**Biochemist:** The target is an acyl-CoA thioester hydrolase from Eubacteriales: MQTKTHIDVRYPDCDRMGIVHHAVYPVWYEMARMDFFKELGFSYAEMNSIGVNPAMVDLHLQYKASSTYPQSLYILTRMGEHAPKKLELFYELYDLGGGDPINTARSFHIWTGPDNKSYSLAENLPNIYQKIRQAAE

The starting minibinder is: PERLKATSLRLFANGSYKVAFRILETNDELFVRVSPEGEAIAILHGVEYRAEFSADGHSVTVIRPDGSTETYVRQ

This is the structural model for those sequences.
Amino acid sequence: MQTKTHIDVRYPDCDRMGIVHHAVYPVWYEMARMDFFKELGFSYAEMNSIGVNPAMVDLHLQYKASSTYPQSLYILTRMGEHAPKKLELFYELYDLGGGDPINTARSFHIWTGPDNKSYSLAENLPNIYQKIRQAAE
Amino acid sequence: PERLKATSLRLFANGSYKVAFRILETNDELFVRVSPEGEAIAILHGVEYRAEFSADGHSVTVIRPDGSTETYVRQ
């Protein structure tokens, strides 16, 4: 499974030279991650309702080109490795017209439950874990 | 002032982050590590210096032990 998230660069995202600040890209990837889980059928709203979170351990970004205002972009998000307690996501950012990636990223997550401890999706939410396994196929 | 291009970023769970920059004029790497409290450390040729981002994020000032400064601007 792969999801596509549209981003329109906002004027406030940019420095005085019109270049998008490096700290903005993590926010865009959070938006893409929310779209991914919505499409998977386990939205952040559902997670919040039961106290389950894909707690981020690390986020690694590679900056390949600049983004500017105005510009329309899209993020392709796909699953990497997964396990009952862990998840990896991959992200690629493109100009709307295509071409080489502007930015790429990987995020690493550990599932946490209502007690804020590690949480096995396979043990506690087997139907959701099956959706993850099917999305990785 | 010499110009920076961000090349990579790593964000850690505790809210700290590290940005790698390339200095365009010299092709050197400059790393800036930011603590969860917002304190910045520049790493240049493996040596740590105090650093400050400008309010708009456009520039980074490296502060040497003798009080001298070098300011870099983002590309």

Structural biologist: Every structure and binding outcome here is predicted rather than measured.

Biochemist: The first step is R10K+F21Y. On the binder's first strand, R10 forms a salt bridge with target D58 and touches H60; on its second, F21 meets target H22. What happens?

Structural biologist: The variant is less likely to bind, by the model, and has no reliable placement. Lysine's shorter reach or tyrosine's added hydroxyl could be responsible. The start remains the incumbent, the design to beat.

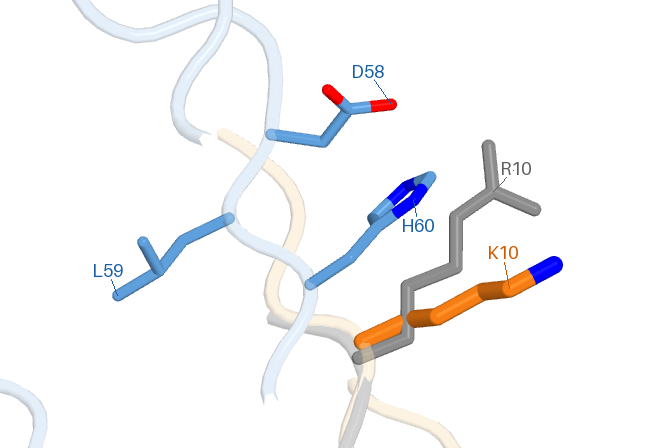
R10K beside target D58, L59 and H60, with the old side chain gray, the new one orange and the target blue. Here and below, any dashes link polar atoms that lie close in one sampled model; the text counts only contacts that most of the models share.

Biochemist: And A6L+L11E? Both sit on the first strand, A6 against target Y63 and L11 against target L59, with a backbone hydrogen bond as well.

Structural biologist: The model rates binding less likely and settles on no arrangement. A charge beside hydrophobic L59 is plausibly costly, though the larger residue at 6 may contribute.

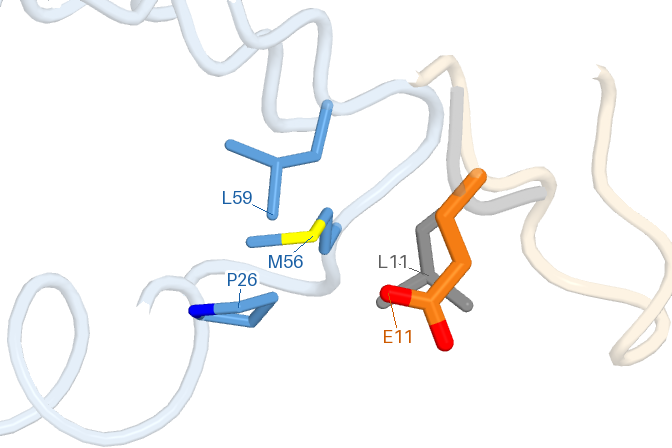
L11E near target P26, M56 and L59.

Biochemist: D56E+R74K changes two loop residues. D56 pairs with target R16, while R74 pairs with target D15, hydrogen-bonds to the V20 backbone and touches H21.

Structural biologist: Predicted binding is less likely, and the new contacts are uncertain. Both charges are preserved, so length or shape may matter.

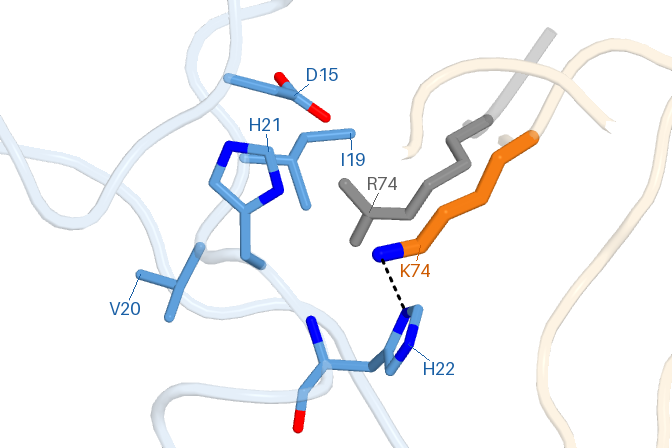
R74K near target D15, V20 and H21.

Biochemist: What about K5L+S8E, on the first strand? K5 only grazes target K64, and S8 brushes target L61, Q62 and Y63.

Structural biologist: This is more likely to bind, by the model, and becomes the incumbent. E8 hydrogen-bonds to target H60 and rests against H60 and Q62. L5 makes no lasting contact, and binder R74 loses its salt bridge. Glutamate's reach is a plausible explanation, although neither edit is isolated.

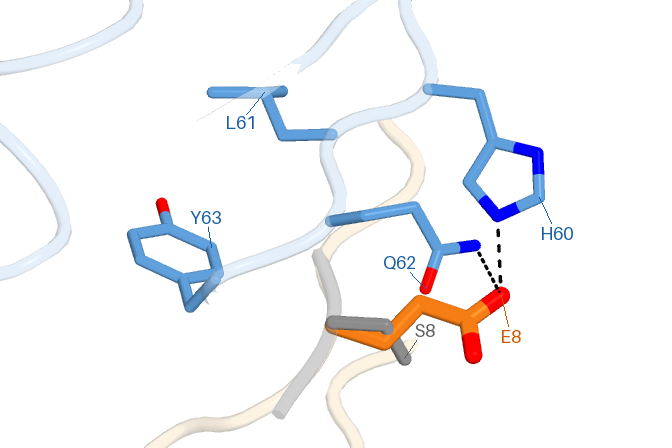
S8E beside target H60, L61, Q62 and Y63.

Biochemist: Next is L11F+F12Y. L11 now touches target P26 and bonds to the L59 backbone; its strand neighbour F12 lies against target D58.

Structural biologist: The prediction is about the same, so the incumbent stays. F11 keeps the backbone bond and touches target P26 and L59, but Y12 only skims V57 and D58, and binder E8 leaves target Q62. Small gains and losses may cancel.

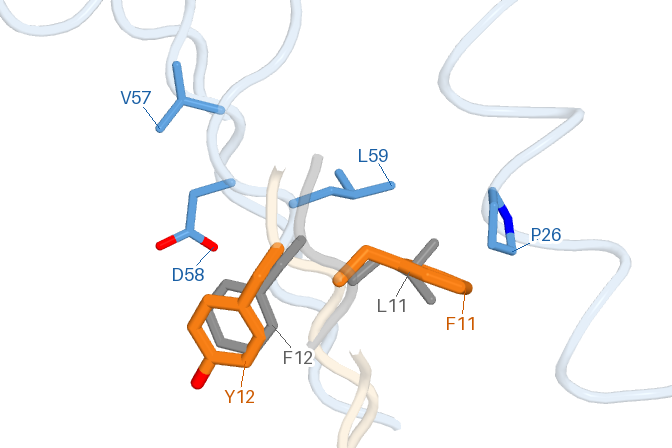
L11F+F12Y near target P26, V57, D58 and L59.

Biochemist: How does A13G+H58R fare in the loops? A13 touches target V57 and bonds to its backbone; H58 currently has no stable contact.

Structural biologist: The model finds it more likely to bind, and both edits carry forward. G13 retains the backbone bond, R58 finds no steady partner, and binder R10 comes near the like-charged target R106. These contacts don't explain the gain.

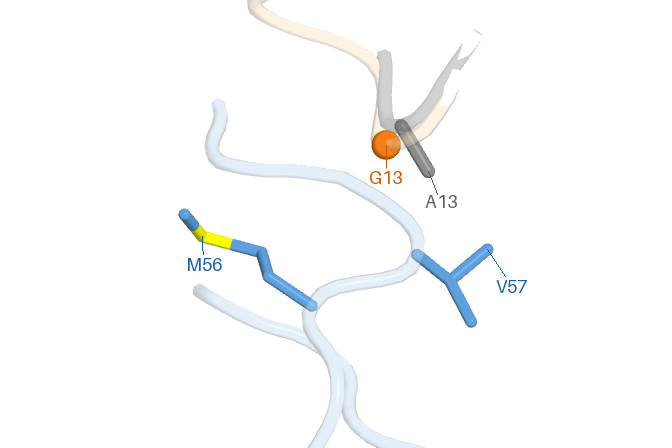
A13G beside target M56 and V57.

Biochemist: Then E8G+F12Y, where E8 engages target H60 and Q62, and F12 meets target D58?

Structural biologist: It is far less likely to bind, by the model, with no dependable complex. F12Y is tolerated alongside L11F, so suspicion falls on glycine, which removes the side chain at 8 and generally destabilizes strands.

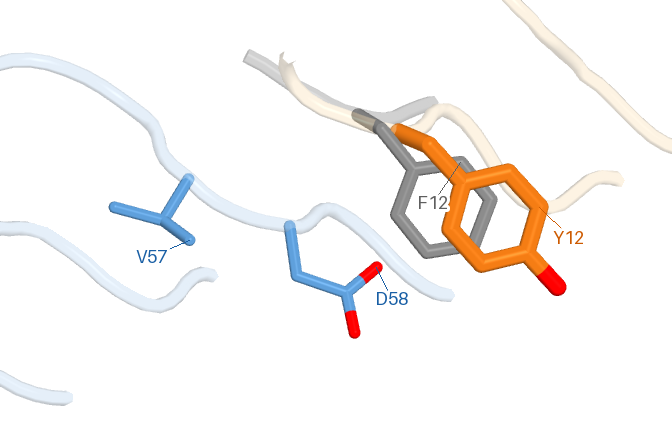
F12Y beside target V57 and D58.

Biochemist: The next step is T7I+R64F. T7 shares a backbone bond with target Y63; R64, on the sixth strand, has no consistent target contact.

Structural biologist: Binding becomes much less likely, and the model cannot place the binder confidently. Isoleucine could make the same backbone bond, so the contacts leave this unexplained.

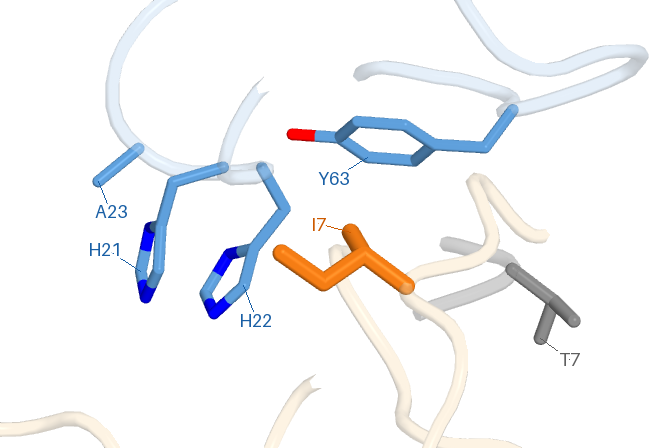
T7I laid onto the earlier design's pose, near target H21, H22, A23 and Y63.

Biochemist: What of R10L+G13V? R10 pairs with target D58, touches H60 and lies near R106; G13 bonds to the backbone of target V57.

Structural biologist: The model makes it far less likely to bind and offers no trustworthy pose. Leucine cannot form the salt bridge, and branched valine may strain the loop.

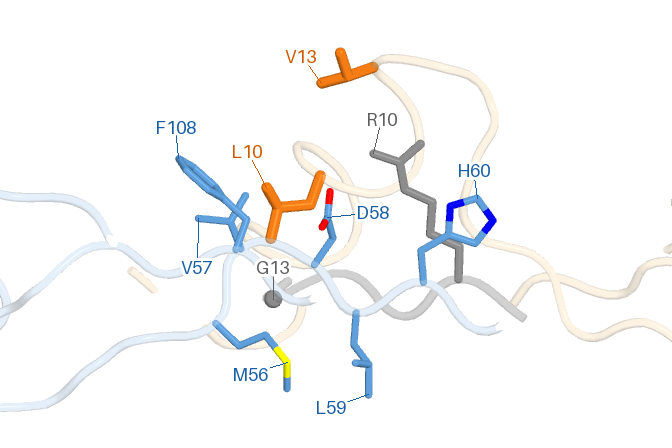
R10L+G13V laid onto the earlier design's pose, near target V57, D58 and H60.

Biochemist: And E8D+L9I? E8 reaches target H60 and Q62, while L9, next along the strand, touches target L61 and Y63 and bonds to the L61 backbone.

Structural biologist: It is much less likely to bind, by the model. D8 keeps its bond to target H60 but loses Q62. I9 keeps the backbone bond and target Y63, but trades side-chain contact with L61 for H22. Exact reach and branching may matter here.

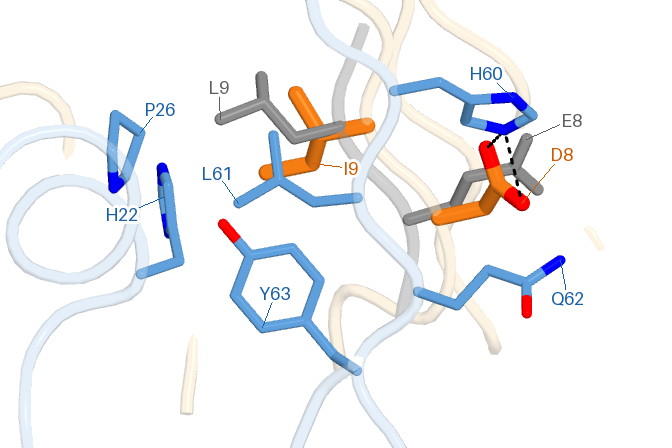
E8D+L9I near target H22, H60, L61, Q62 and Y63.

Biochemist: R10E+F12E replaces two binder residues that contact target D58, with R10 also touching H60. What is the result?

Structural biologist: Predicted binding is far less likely, with no clear docking arrangement. The new carboxylates probably repel D58.

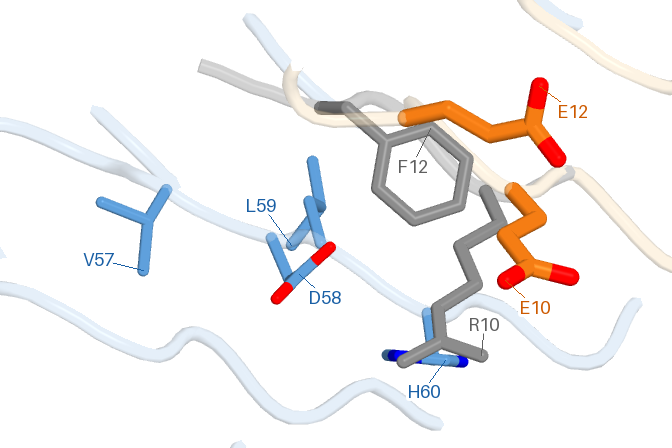
R10E+F12E beside target V57, D58, L59 and H60.

Biochemist: Now F12Y+R74I. F12 rests on target D58, and R74 on target H21.

Structural biologist: By the model, this is far more likely to bind, and it becomes the incumbent. Y12 stays against target D58, and I74 meets target H22. Binder G57 gains a backbone hydrogen bond to target H21, and binder R58 bonds to the backbone of target C14. Isoleucine may let that loop settle, but tyrosine's share cannot be separated.

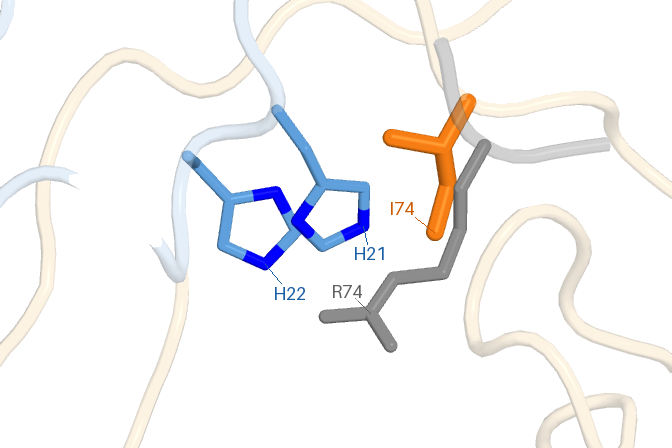
R74I beside target H21 and H22.

Biochemist: What follows from E8K+L9K? E8 holds target H60 and Q62, and L9 now sits among target P26, L61 and Y63.

Structural biologist: The model judges binding far less likely and leaves the placement unresolved. Lysine at 9 would put charge into a hydrophobic patch, while lysine at 8 may forfeit the H60 bond.

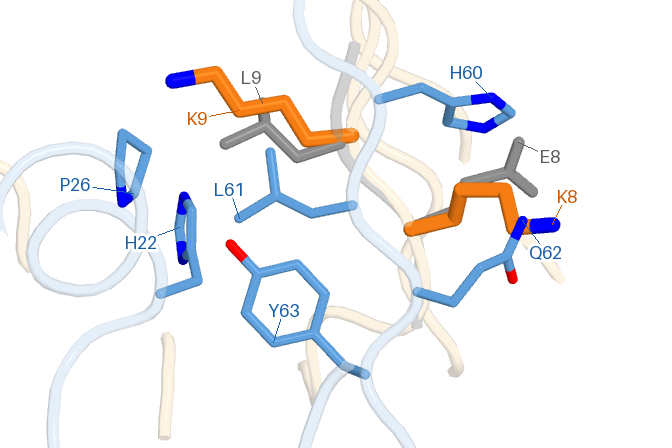
E8K+L9K laid onto the earlier design's pose, near target P26, H60, L61, Q62 and Y63.

Biochemist: And L11F+F21Q? L11 lies against target P26 and L59, and F21 against target H22.

Structural biologist: This variant is much less likely to bind, by the model, and its contacts cannot be assigned. Since L11F is tolerated in an earlier pairing, losing the aromatic ring at 21 seems the likelier cause, though the background differs.

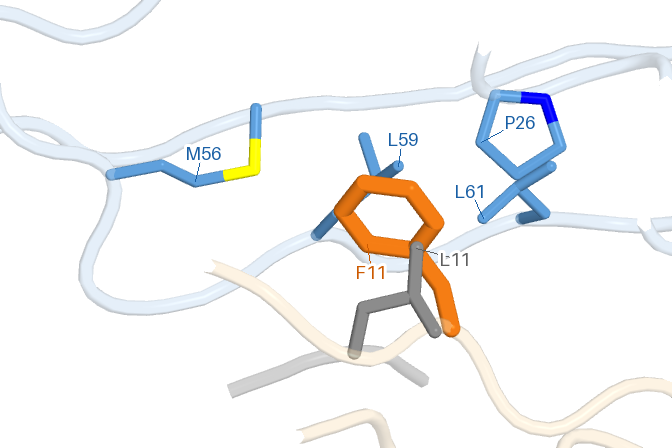
L11F near target P26, M56, L59 and L61.

Biochemist: Next comes G13M+V19L. G13 has its backbone bond to target V57; V19, on the second strand, hardly reaches target H22.

Structural biologist: The prediction is that it is less likely to bind. M13 keeps the bond and touches target M56 and V57, and L19 meets target H22, but binder L9 loses target P26. The added bulk may shift the strand.

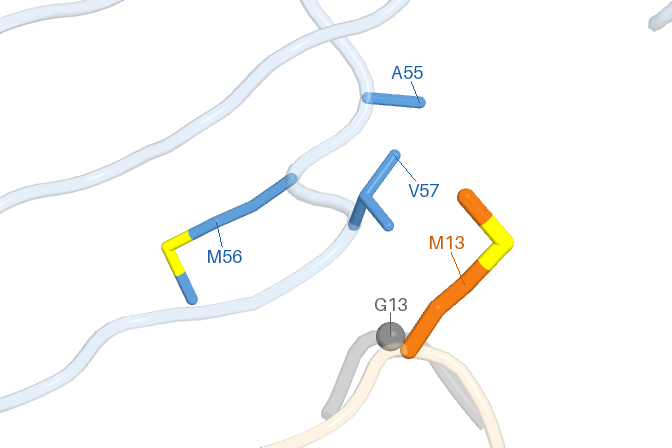
G13M beside target A55, M56 and V57.

Biochemist: How about R10Q+Y12T? R10 bridges to target D58 and touches H60, and Y12 also rests on D58.

Structural biologist: Binding is less likely, by the model. Both new residues only brush the target, suggesting that shorter, neutral side chains cover this patch poorly.

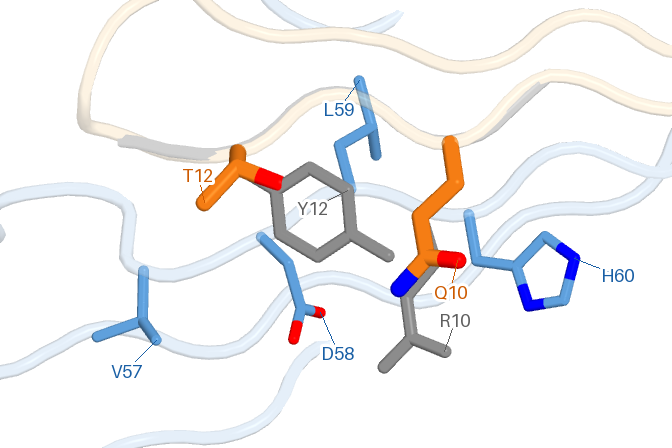
R10Q+Y12T beside target V57, D58, L59 and H60.

Biochemist: Then G13N+R58L? G13 bonds to the backbone of target V57; binder R58 bonds to that of target C14 and touches D15 and H21.

Structural biologist: The model calls it less likely to bind. N13 keeps the bond and touches V57, but L58 merely grazes target H21, and binder L9 loses target P26. Leucine's side chain cannot hydrogen-bond, which may explain part of the decline.

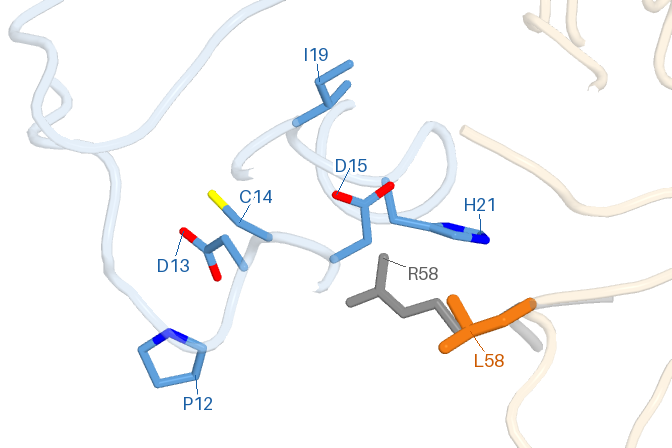
R58L near target C14, D15 and H21.

Biochemist: And L9M+R10K? L9 contacts target P26, L61 and Y63, while R10 pairs with target D58 and touches H60.

Structural biologist: It is about as likely to bind, by the model, so the incumbent stays. M9 keeps its backbone bond and exchanges target P26 for H22, which binder V19 also meets. K10 touches target D58 and H60 without the salt bridge. A flexible hydrophobe and a positive charge seem adequate together.

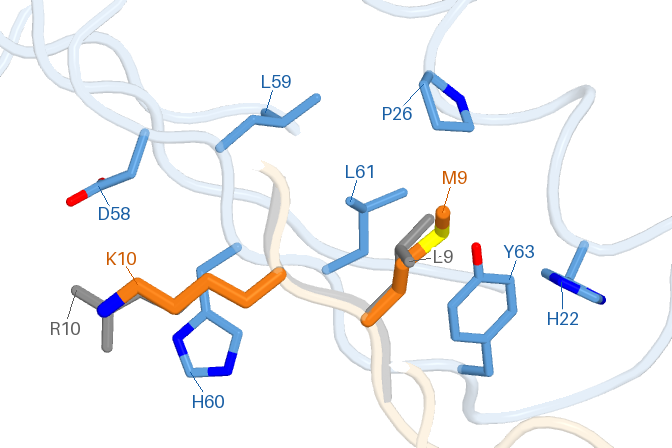
L9M+R10K near target H22, P26, D58, H60, L61 and Y63.

Biochemist: Which design is best overall?

Structural biologist: The one carrying K5L+S8E+F12Y+A13G+H58R+R74I, which the model rates far more likely to bind than the start: PERLLATELRLYGNGSYKVAFRILETNDELFVRVSPEGEAIAILHGVEYRAEFSADGRSVTVIRPDGSTETYVIQ

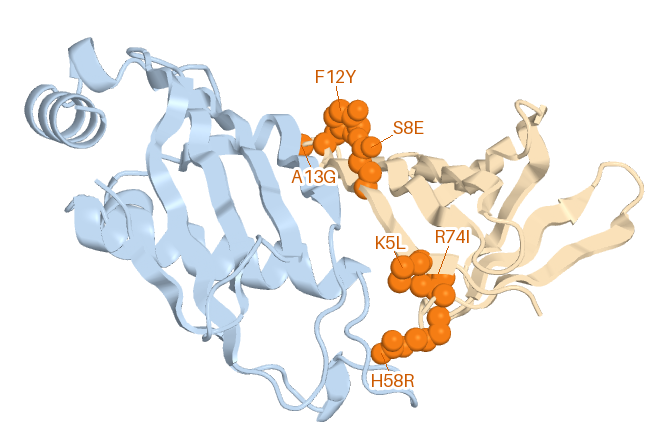
The final complex, with the target pale blue, the binder pale orange and side chains that differ from the start as orange spheres.

Biochemist: What does this target want from a binder?

Structural biologist: The predictions favor strand pairing, with binder positions 7, 9, 11 and 13 making backbone bonds to target Y63, L61, L59 and V57. Side-chain preferences are inferences, because the edits come in pairs. Leucines at 9 and 11 suit the hydrophobic patch around target P26, glutamate at 8 reaches target H60 and Q62, and a positive residue at 10 with an aromatic at 12 covers target D58. Phenylalanine at 21 and isoleucine at 74 meet target H22, while arginine at 58 reaches the backbone of target C14.

The predictions disfavor pairs of edits that put charge at 9 or 11, place acids opposite target D58, shorten 8, enlarge glycine 13 or remove the ring at 21.